# Shaping an antibody against glycine cleavage system H protein

This site on glycine cleavage system H protein mixes acidic side chains with hydrophobic patches and exposed backbone. A binder must cover the greasy parts while compensating any charged groups it shields from water.

Target sequence: MSQIPEELKYSKEHEWVRVDGNRAVIGITDFAQSELGDIVFVELPAIGAEVKAGETFGTVESVKTVSDLYAPVSGKVVEVNGNLGDAPEKVNEDPYGDGWMIAVEMSNPQEVASLLDANGYNAHINA

Starting antibody Fv: VH: QVQLVQSGAEVKKPGASVKVSCKASGYTFTSYAIHWVRQAPGQGLEWMGYIRPEYGYTKYNEKFKGKATMTSDTSASTAYMELSSLRSDDTAVYYCARNYTPTLIIAYWGQGTTVTVSS VL: DIVMTQSPSTLSASVGDRVTITCKASQSIRSYLAWYQQKPGKAPKLLISDATRLQSGVPSRFSGSGSGTEFTLTISSLQPDDFATYFCQQRHYYPFTFGQGTKLEIK

Predicted structure:
């Protein structure tokens, strides 16, 4: 059903995290994009913004709904996927690749230990 | 300091139109949506829609499509809402408001513009 | 449209009372709910966002709770300045909708 890559970490709010040293790349899961339907707008923070684990970092809008995006880890935004301004449907089409949203330099890498692995996330979405 | 200053009260006859302005200051105008909310006398609040000036993107409450037109002038940091074919039941206070970023929590409000439609 | 139903419509209470206002959504809005205070002739003022998040400068006697379809605004010890009309508002489904309001009268 939903794709859940084994190498990623997940929040209960349906954000995925790819960890590479102190850097974390963040987006929403295949499950989340399917529940939202066709995405028409994504609002993301500016480079240099600070995000805090559990707080909002952005907004995703479908035709009928508005959902907040929650930071799975704390840090400073160092990259933003600018392609989502023109092509928000990449979030639907390739949630783990071209649908990535932000990258942060983590200020508290220990927060990754609180995230779900693929099995834990699979259990979460099927509970 | 975020401020939204709206144009003054208007008295109109049925069939006329009115354009309410909302001048923004104290923030980067293009980074936030401007929402429009109306309040008829003795009534609750109704969300009319928003405009995102950066892209010119608008989202309307279907109830007000064809009645309201939202625009903005980024060089003047000003949002506008025009109401057409006015009827007496368009009499209300009209607010502009700004959300937080990156969420659509409506947080900062203009002072309101009273539009009175009477024959 | 999501219907937001507040109760009571009017509430009379004395200074020092604990006051509770409820808001019911016609379907789940998760926690995408805000509470506003409006005094006569003034624009609404945001008190609480995301069902429970108290806004800066709002007295700690205000609190919010709930998720899904039922939400509560509580004033733990009513003060004279709290005379106003209170609105809930959902921001999960378009169009955004407000409750009909609760007028709090202090006596």
């Amino acid at each position: 059903m939903s794709q859940i890559p084994e190498e990623l970490k997940y929040s209960k709010e349906h954000e995925w995290v790819r960890v590479d040293g102190n850097r974390a790349v963040i987006g929403i899961t295949d499950f989340a994009q399917s529940e939202l339907g066709d995405i028409v707008f994504v609002e993301l923070p500016a480079i240099g913004a600070e995000v805090k684990a559990g707080e909002t970092f952005g907004t995703v809008e479908s035709v009928k709904t508005v959902s907040d995006l929650y930071a799975p880890v704390s840090g400073k935004v160092v990259e933003v996927n600018g392609n989502l301004g023109d092509a928000p449907e990449k979030v639907n089409e390739d949630p783990y690749g071209d649908g990535w949203m932000i990258a942060v330099e983590m200020s508290n890498p220990q927060e990754v230990a609180s995230l779900l692995d693929a099995n834990g996330y699979n259990a979460h979405i099927n509970a | 300091q975020v401020q939204l200053v709206q144009s003054g009260a208007e008295v109109k006859k049925p069939g006329a139109s009115v354009k309410v302005s909302c001048k923004a200051s104290g923030y980067t105008f293009t980074s936030y949506a401007i929402h429009w909310v109306r309040q008829a006398p003795g009534q609750g609040l109704e969300w009319m829609g928003y405009i995102r000036p950066e892209y010119g993107y608008t989202k309307y409450n279907e109830k007000f499509k064809g009645k309201a037109t939202m625009t903005s002038d980024t060089s003047a940091s000003t949002a506008y809402m025009e109401l057409s074919s006015l009827r007496s039941d368009d009499t209300a206070v009209y607010y502009c408001a700004r959300n937080y970023t990156p969420t659509l929590i409506i947080a900062y409000w203009g002072q309101g513009t009273t539009v009175t439609v009477s024959s | 449209d999501i219907v937001m139903t507040q109760s009571p419509s009017t509430l009379s209470a004395s200074v020092g009372d604990r006051v509770t206002i409820t808001c019911k959504a016609s379907q789940s809005i998760r926690s995408y709910l805000a509470w506003y205070q409006q005094k006569p002739g003034k624009a609404p003022k945001l008190l609480i966002s995301d069902a429970t998040r108290l806004q800066s400068g709002v007295p700690s006697r205000f609190s919010g709770s709930g998720s899904g379809t039922e939400f509560t605004l509580t004033i733990s010890s009513l003060q004279p300045d709290d005379f106003a009309t209170y609105f809930c508002q959902q921001r999960h489904y378009y169009p955004f909708t407000f409750g009909q309001g609760t007028k709090l009268e202090i006596k």

All structures and outcomes here are predictions from a structural model, plausible but untested by experiment.

Binder residues carry HC (heavy chain) or LC (light chain); unprefixed residues belong to the target. Numbering is sequential along each chain. Each round alters the working design, the best so far, and only improvements are carried forward.

## Round 1: HC T101Q

Problem: How does HC T101Q fare against the target compared with the starting design?

Solution: It is predicted to fare better, and is kept. Both threonine and glutamine hydrogen-bond to E43. The longer side chain may reach it more comfortably, but the contacts alone do not explain the gain.

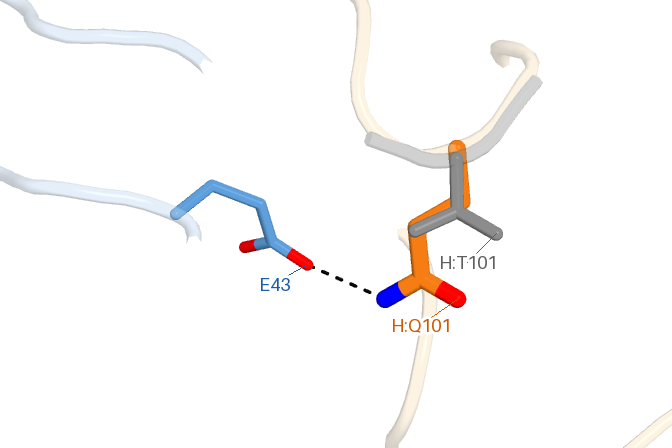
HC T101Q beside target E43, with the old side chain gray, the new one orange and the target blue. Throughout, dashed lines are the polar contacts of just the one model drawn; a bond that most other predictions lack is treated as absent in the text.

## Round 2: HC R52Y/LC Y93F/LC Y94F

Problem: Is HC R52Y/LC Y93F/LC Y94F a help, a hindrance, or neither?

Solution: A predicted help, and all three changes stay. HC 52 trades salt bridges with E43 and E61 for packing and a hydrogen bond at E43, still touching F41. HC Y57 now meets F41 and E61.

LC F93 rests against T65 as the tyrosine did. LC F94 loses the hydrogen bond to E61 but lies across E61, K64, T65 and V66, keeping its backbone bond to K64. Broader aromatic packing may be responsible, though no single change can be credited.

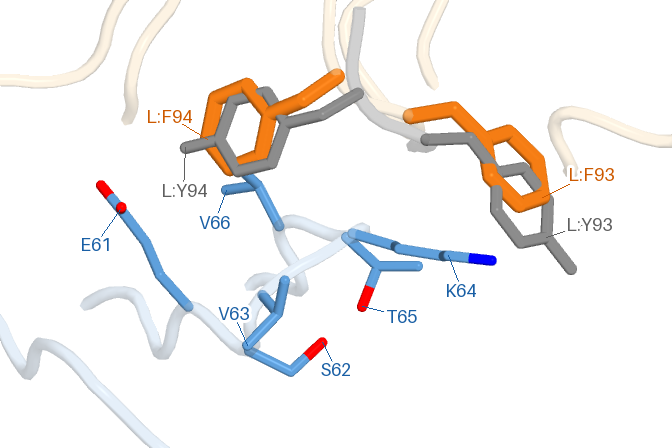
LC Y93F/LC Y94F along target residues E61 to V66.

## Round 3: HC Y50R/HC P102N/LC F94G

Problem: Is predicted binding better after HC Y50R/HC P102N/LC F94G, or not?

Solution: No, it is worse. HC R50 replaces a hydrogen bond to E61 with a salt bridge, and HC K59 also pairs with E61. HC N102 leaves the T56 to T59 stretch for E43 and P45, while LC G94 only grazes K64. Lost packing plausibly outweighs the new charge pairs.

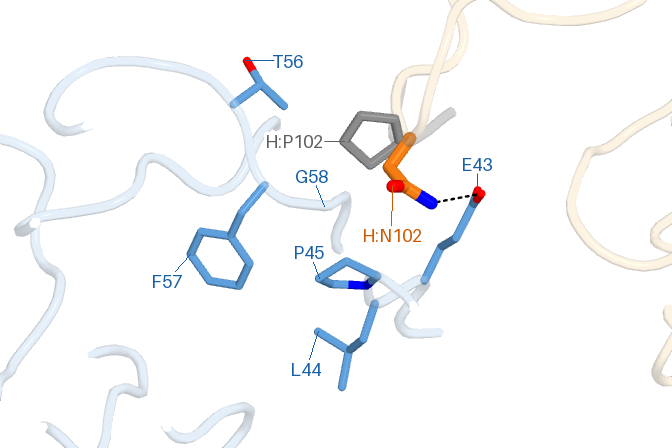
HC P102N among target E43 to P45 and T56 to G58.

## Round 4: LC F93R

Problem: How does LC F93R compare with the working design?

Solution: It is predicted to fare far worse. Phenylalanine lies against T65, whereas arginine scarcely reaches K64 or T65, and HC P102 loses touch with T56. A flat ring seems to cover this spot better than a flexible, charged chain.

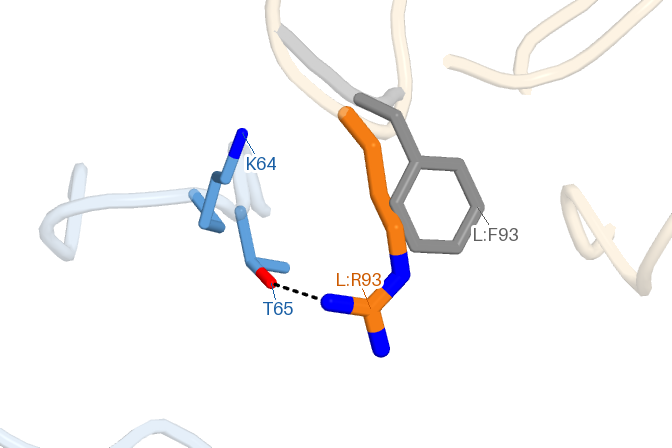
LC F93R near target K64 and T65.

## Round 5: HC Y50N/HC T103K

Problem: What is the verdict on HC Y50N/HC T103K?

Solution: A hindrance, in the model. The shorter HC N50 loses the hydrogen bond to E61, and HC Y52 switches from E43 to E61. HC K103 stays against T56, adding a hydrogen bond there and contact with D68. Removing the tyrosine may be the cost, but the changes are not separated.

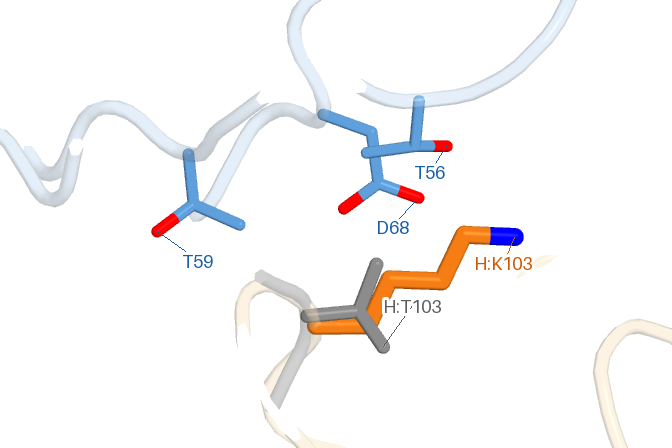
HC T103K with target T56, T59 and D68.

## Round 6: LC F94R

Problem: Is binding expected to improve after LC F94R?

Solution: No, it is far worse. Arginine gains a salt bridge to E61 and hydrogen bonds to the S62 and V63 backbone. However, the ring's packing against E61, K64 and T65 disappears, as does the bond from HC Y57 to E61. The new polar contacts probably cannot repay both the lost packing and the cost of stripping water from arginine.

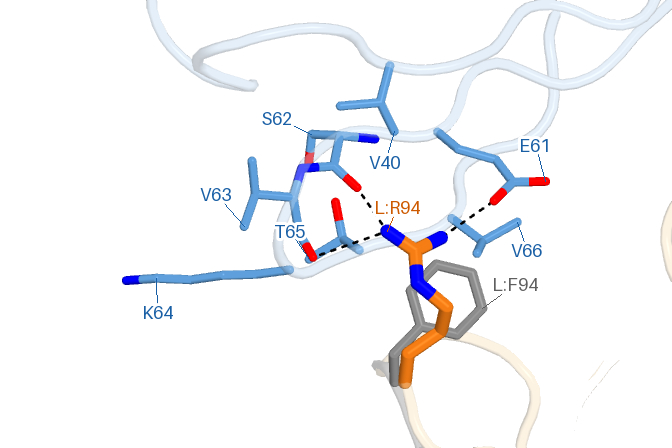
LC F94R with target V40 and E61 to V66.

## Round 7: HC L104H/LC H92K

Problem: How does the HC L104H/LC H92K variant fare?

Solution: Better, by prediction, so it becomes the working design. HC H104 preserves leucine's contact with V66 and adds a hydrogen bond to E61. LC K92 keeps the bonds to the V66 backbone and adds one to S67. HC N99 now bonds to E43, while HC Y52 and HC Y57 release their bonds to E43 and E61, respectively. Either change may help by adding a polar partner while retaining its old contact.

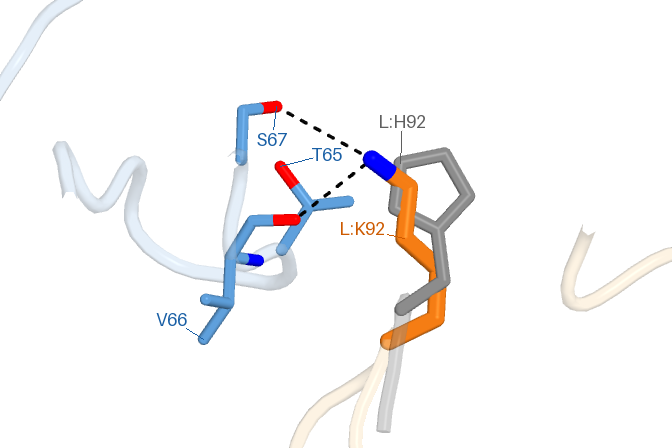
LC H92K beside target T65, V66 and S67.

## Round 8: LC F94R

Problem: On this updated design, does LC F94R help, hinder, or neither?

Solution: It is a large predicted hindrance. Arginine again exchanges the ring's packing for bonds to E61 and the loop backbone. HC Y55 also loses F41, and HC K59 loses V63, suggesting that the disturbance spreads.

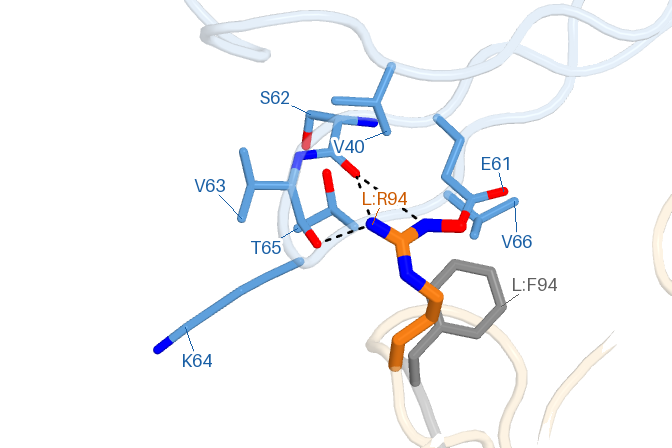
LC F94R beside target V40 and the E61 to V66 stretch.

## Round 9: HC H104W

Problem: Is modelled binding better after HC H104W, or not?

Solution: No, it is much worse. Tryptophan touches F41, T59 and V66 but gives up histidine's hydrogen bond to E61. HC Y57 picks up E61, and HC Q101 replaces HC N99 at E43. The bulky ring may force an unfavorable rearrangement around these acids.

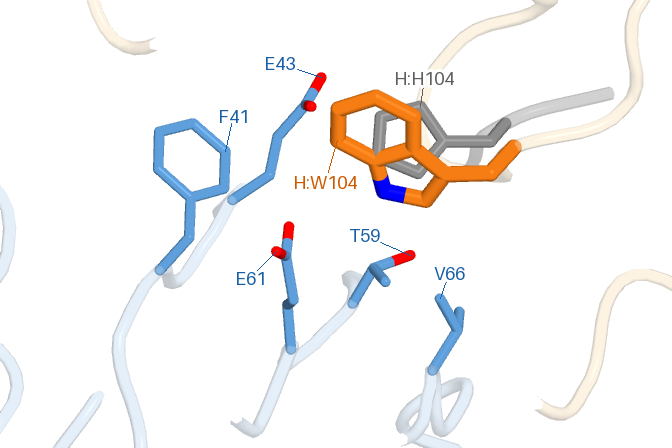
HC H104W among target F41, E43, T59, E61 and V66.

## Round 10: HC H104K/LC F94R

Problem: How does HC H104K/LC F94R fare against the working design?

Solution: It is computed to fare far worse. HC K104 forms salt bridges with E43 and E61 but abandons V66, and LC R94 pairs with E61 while losing most of the ring's packing. LC F94R is already very costly alone, so the lysine's own effect is unclear.

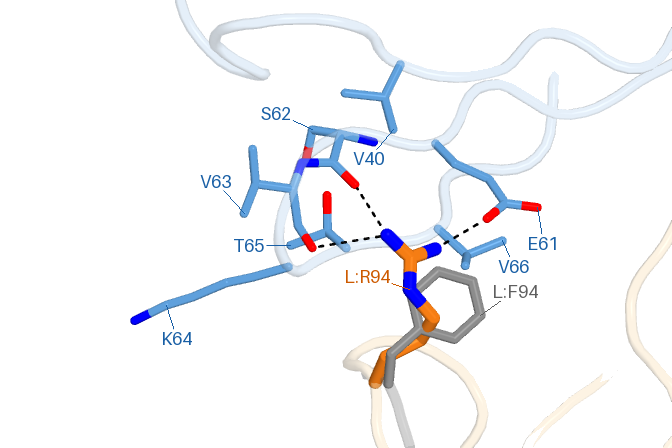
LC F94R near target V40 and E61 through V66.

## Round 11: LC K92H/LC F94R

Problem: Is LC K92H/LC F94R a help, a hindrance, or neither?

Solution: A major hindrance, as modelled. LC H92 holds the V66 backbone but drops S67, and LC R94 again swaps most of its packing for polar bonds. Heavy-chain contacts with G85, V63 and E43 also go. Restoring histidine does not rescue the arginine.

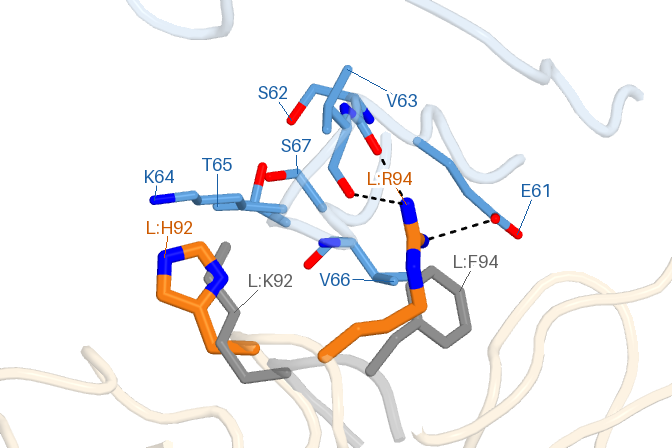
LC K92H/LC F94R along target E61 to S67.

## Round 12: HC P102K/LC R91I

Problem: Does predicted binding improve with HC P102K/LC R91I?

Solution: No, it worsens sharply. HC K102 gains a salt bridge to E43 but leaves L44 and P45. LC I91 forfeits the salt bridge to D68 and hardly meets V66, while HC H104 loses its bond to E61. Removing D68's partner may matter, especially with acidic LC D50 nearby, though neither change is tested alone.

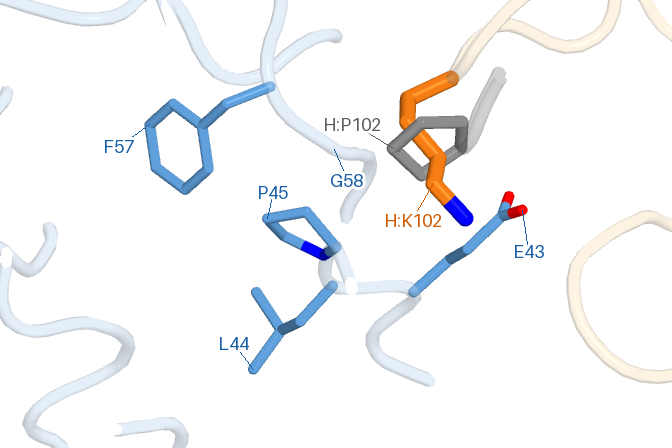
HC P102K with target E43 to P45, F57 and G58.

## Round 13: HC Y57H

Problem: How does HC Y57H compare with the working design?

Solution: It is predicted to fare about equally, so tyrosine stays. Either ring leans on F41, which suggests that both meet this position's needs.

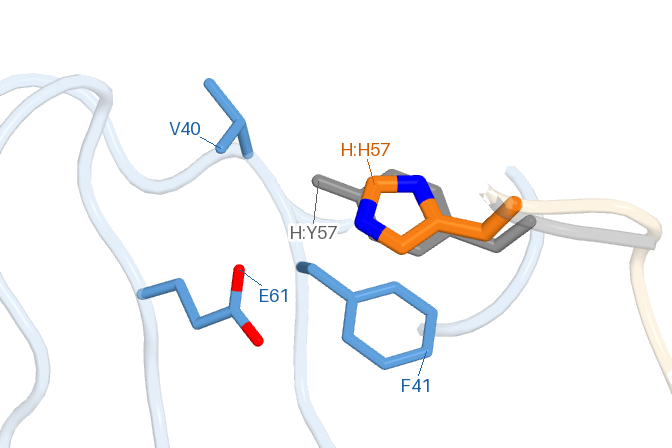
HC Y57H near target V40, F41 and E61.

## Round 14: HC Y57R/LC Y32R/LC F93D

Problem: What is the verdict on HC Y57R/LC Y32R/LC F93D?

Solution: A large computed hindrance. HC R57 and LC R32 retain their packing and add salt bridges to E61 and D68, respectively. LC D93 hydrogen-bonds to T65 instead of covering it. HC H104 loses V66, and LC K92 loses its side-chain bonds to V66 and S67. Losing the LC 93 ring is a plausible cause, as in round 4, but the arginines may contribute.

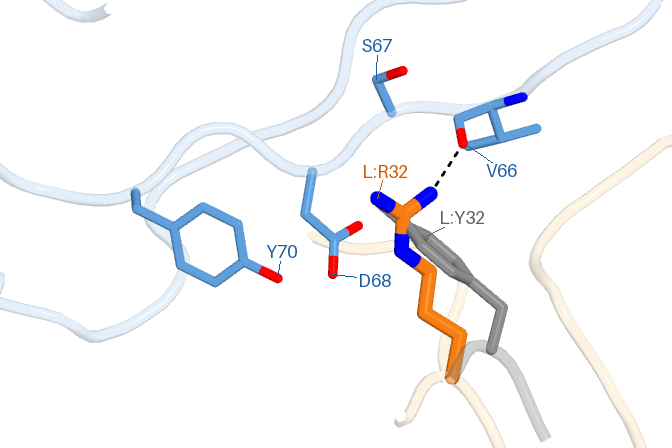
LC Y32R beside target V66, S67, D68 and Y70.

## Round 15: HC P102N

Problem: Is expected binding better after HC P102N, or not?

Solution: It is roughly unchanged, and proline stays. Asparagine keeps contact with E43, L44 and P45, loses G58, and adds hydrogen bonds to E43 and T59. This tolerance hints that round 3 suffers from its other changes, although the surrounding design differs.

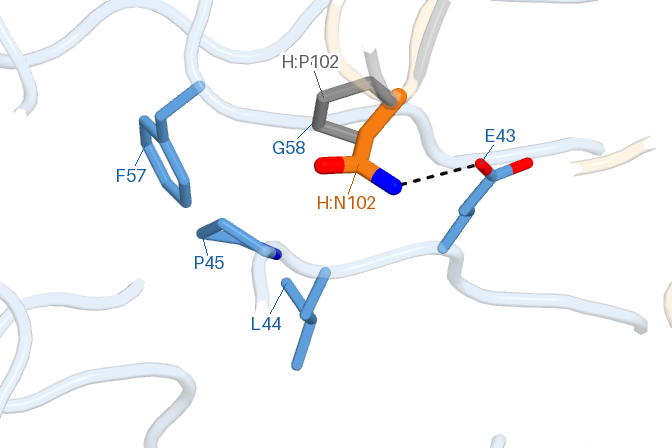
HC P102N beside target E43 to P45, F57 and G58.

## Round 16: HC S31A/HC Y50D/LC K92E

Problem: How does the HC S31A/HC Y50D/LC K92E variant fare?

Solution: Far worse, by prediction. HC 31 only brushes E43 either way. HC D50 puts a negative charge beside E61, where tyrosine offers packing and a hydrogen bond. LC E92 keeps only its backbone pairing with V66. Charge repulsion is a likely cost, and new bonds from HC Y52 and HC Y57 do not compensate.

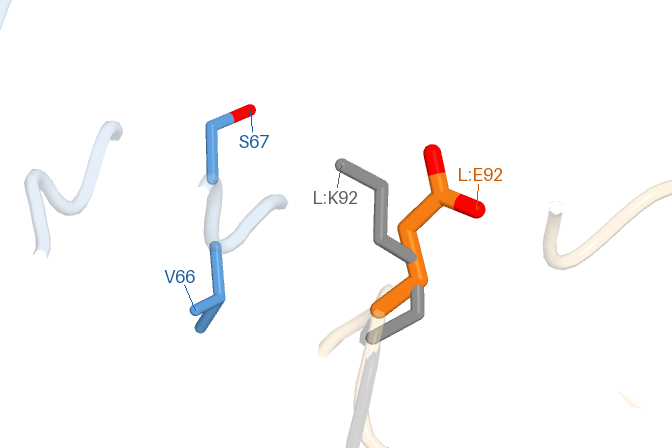
LC K92E next to target V66 and S67.

## The final design

The best design is the one from round 7, combining HC R52Y/T101Q/L104H with LC H92K/Y93F/Y94F. It is predicted to be far better than the start, with a confidently modelled interface.

Final sequences: VH: QVQLVQSGAEVKKPGASVKVSCKASGYTFTSYAIHWVRQAPGQGLEWMGYIYPEYGYTKYNEKFKGKATMTSDTSASTAYMELSSLRSDDTAVYYCARNYQPTHIIAYWGQGTTVTVSS VL: DIVMTQSPSTLSASVGDRVTITCKASQSIRSYLAWYQQKPGKAPKLLISDATRLQSGVPSRFSGSGSGTEFTLTISSLQPDDFATYFCQQRKFFPFTFGQGTKLEIK

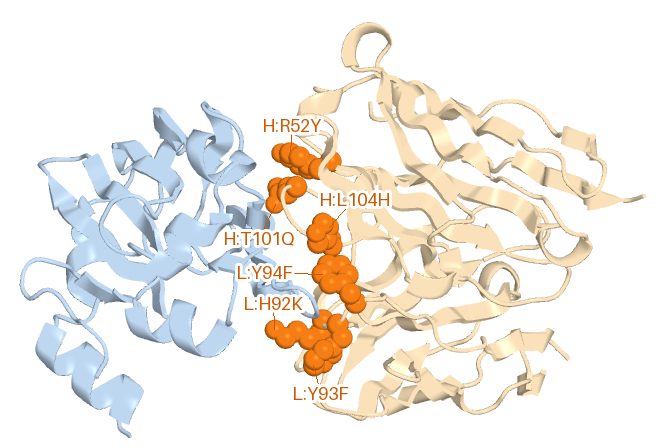
The final complex, with the target pale blue, the binder pale orange and side chains that differ from the start as orange spheres.

## What this target wants

The predictions favor phenylalanine at LC 93 and LC 94, covering T65 and its neighbors. Beside them, LC K92 bonds to the V66 backbone and S67, LC F96 covers V66, and LC Y32 and LC R91 meet D68.

On the heavy chain, they favor rings at HC 52, HC 55 and HC 57 around F41, with hydrogen-bond donors facing the acids: HC Y50 and HC H104 for E61, and HC N99 for E43. Glutamine is preferred to threonine at HC 101. HC 57 tolerates histidine, and HC 102 accepts proline or asparagine.

The predictions argue against arginine at LC 93 or LC 94, tryptophan at HC 104 and, less certainly, acids at HC 50 or LC 92. Although the site is acidic, every variant that adds a salt bridge also sacrifices other contacts and is predicted to bind worse, so preserve the packing first.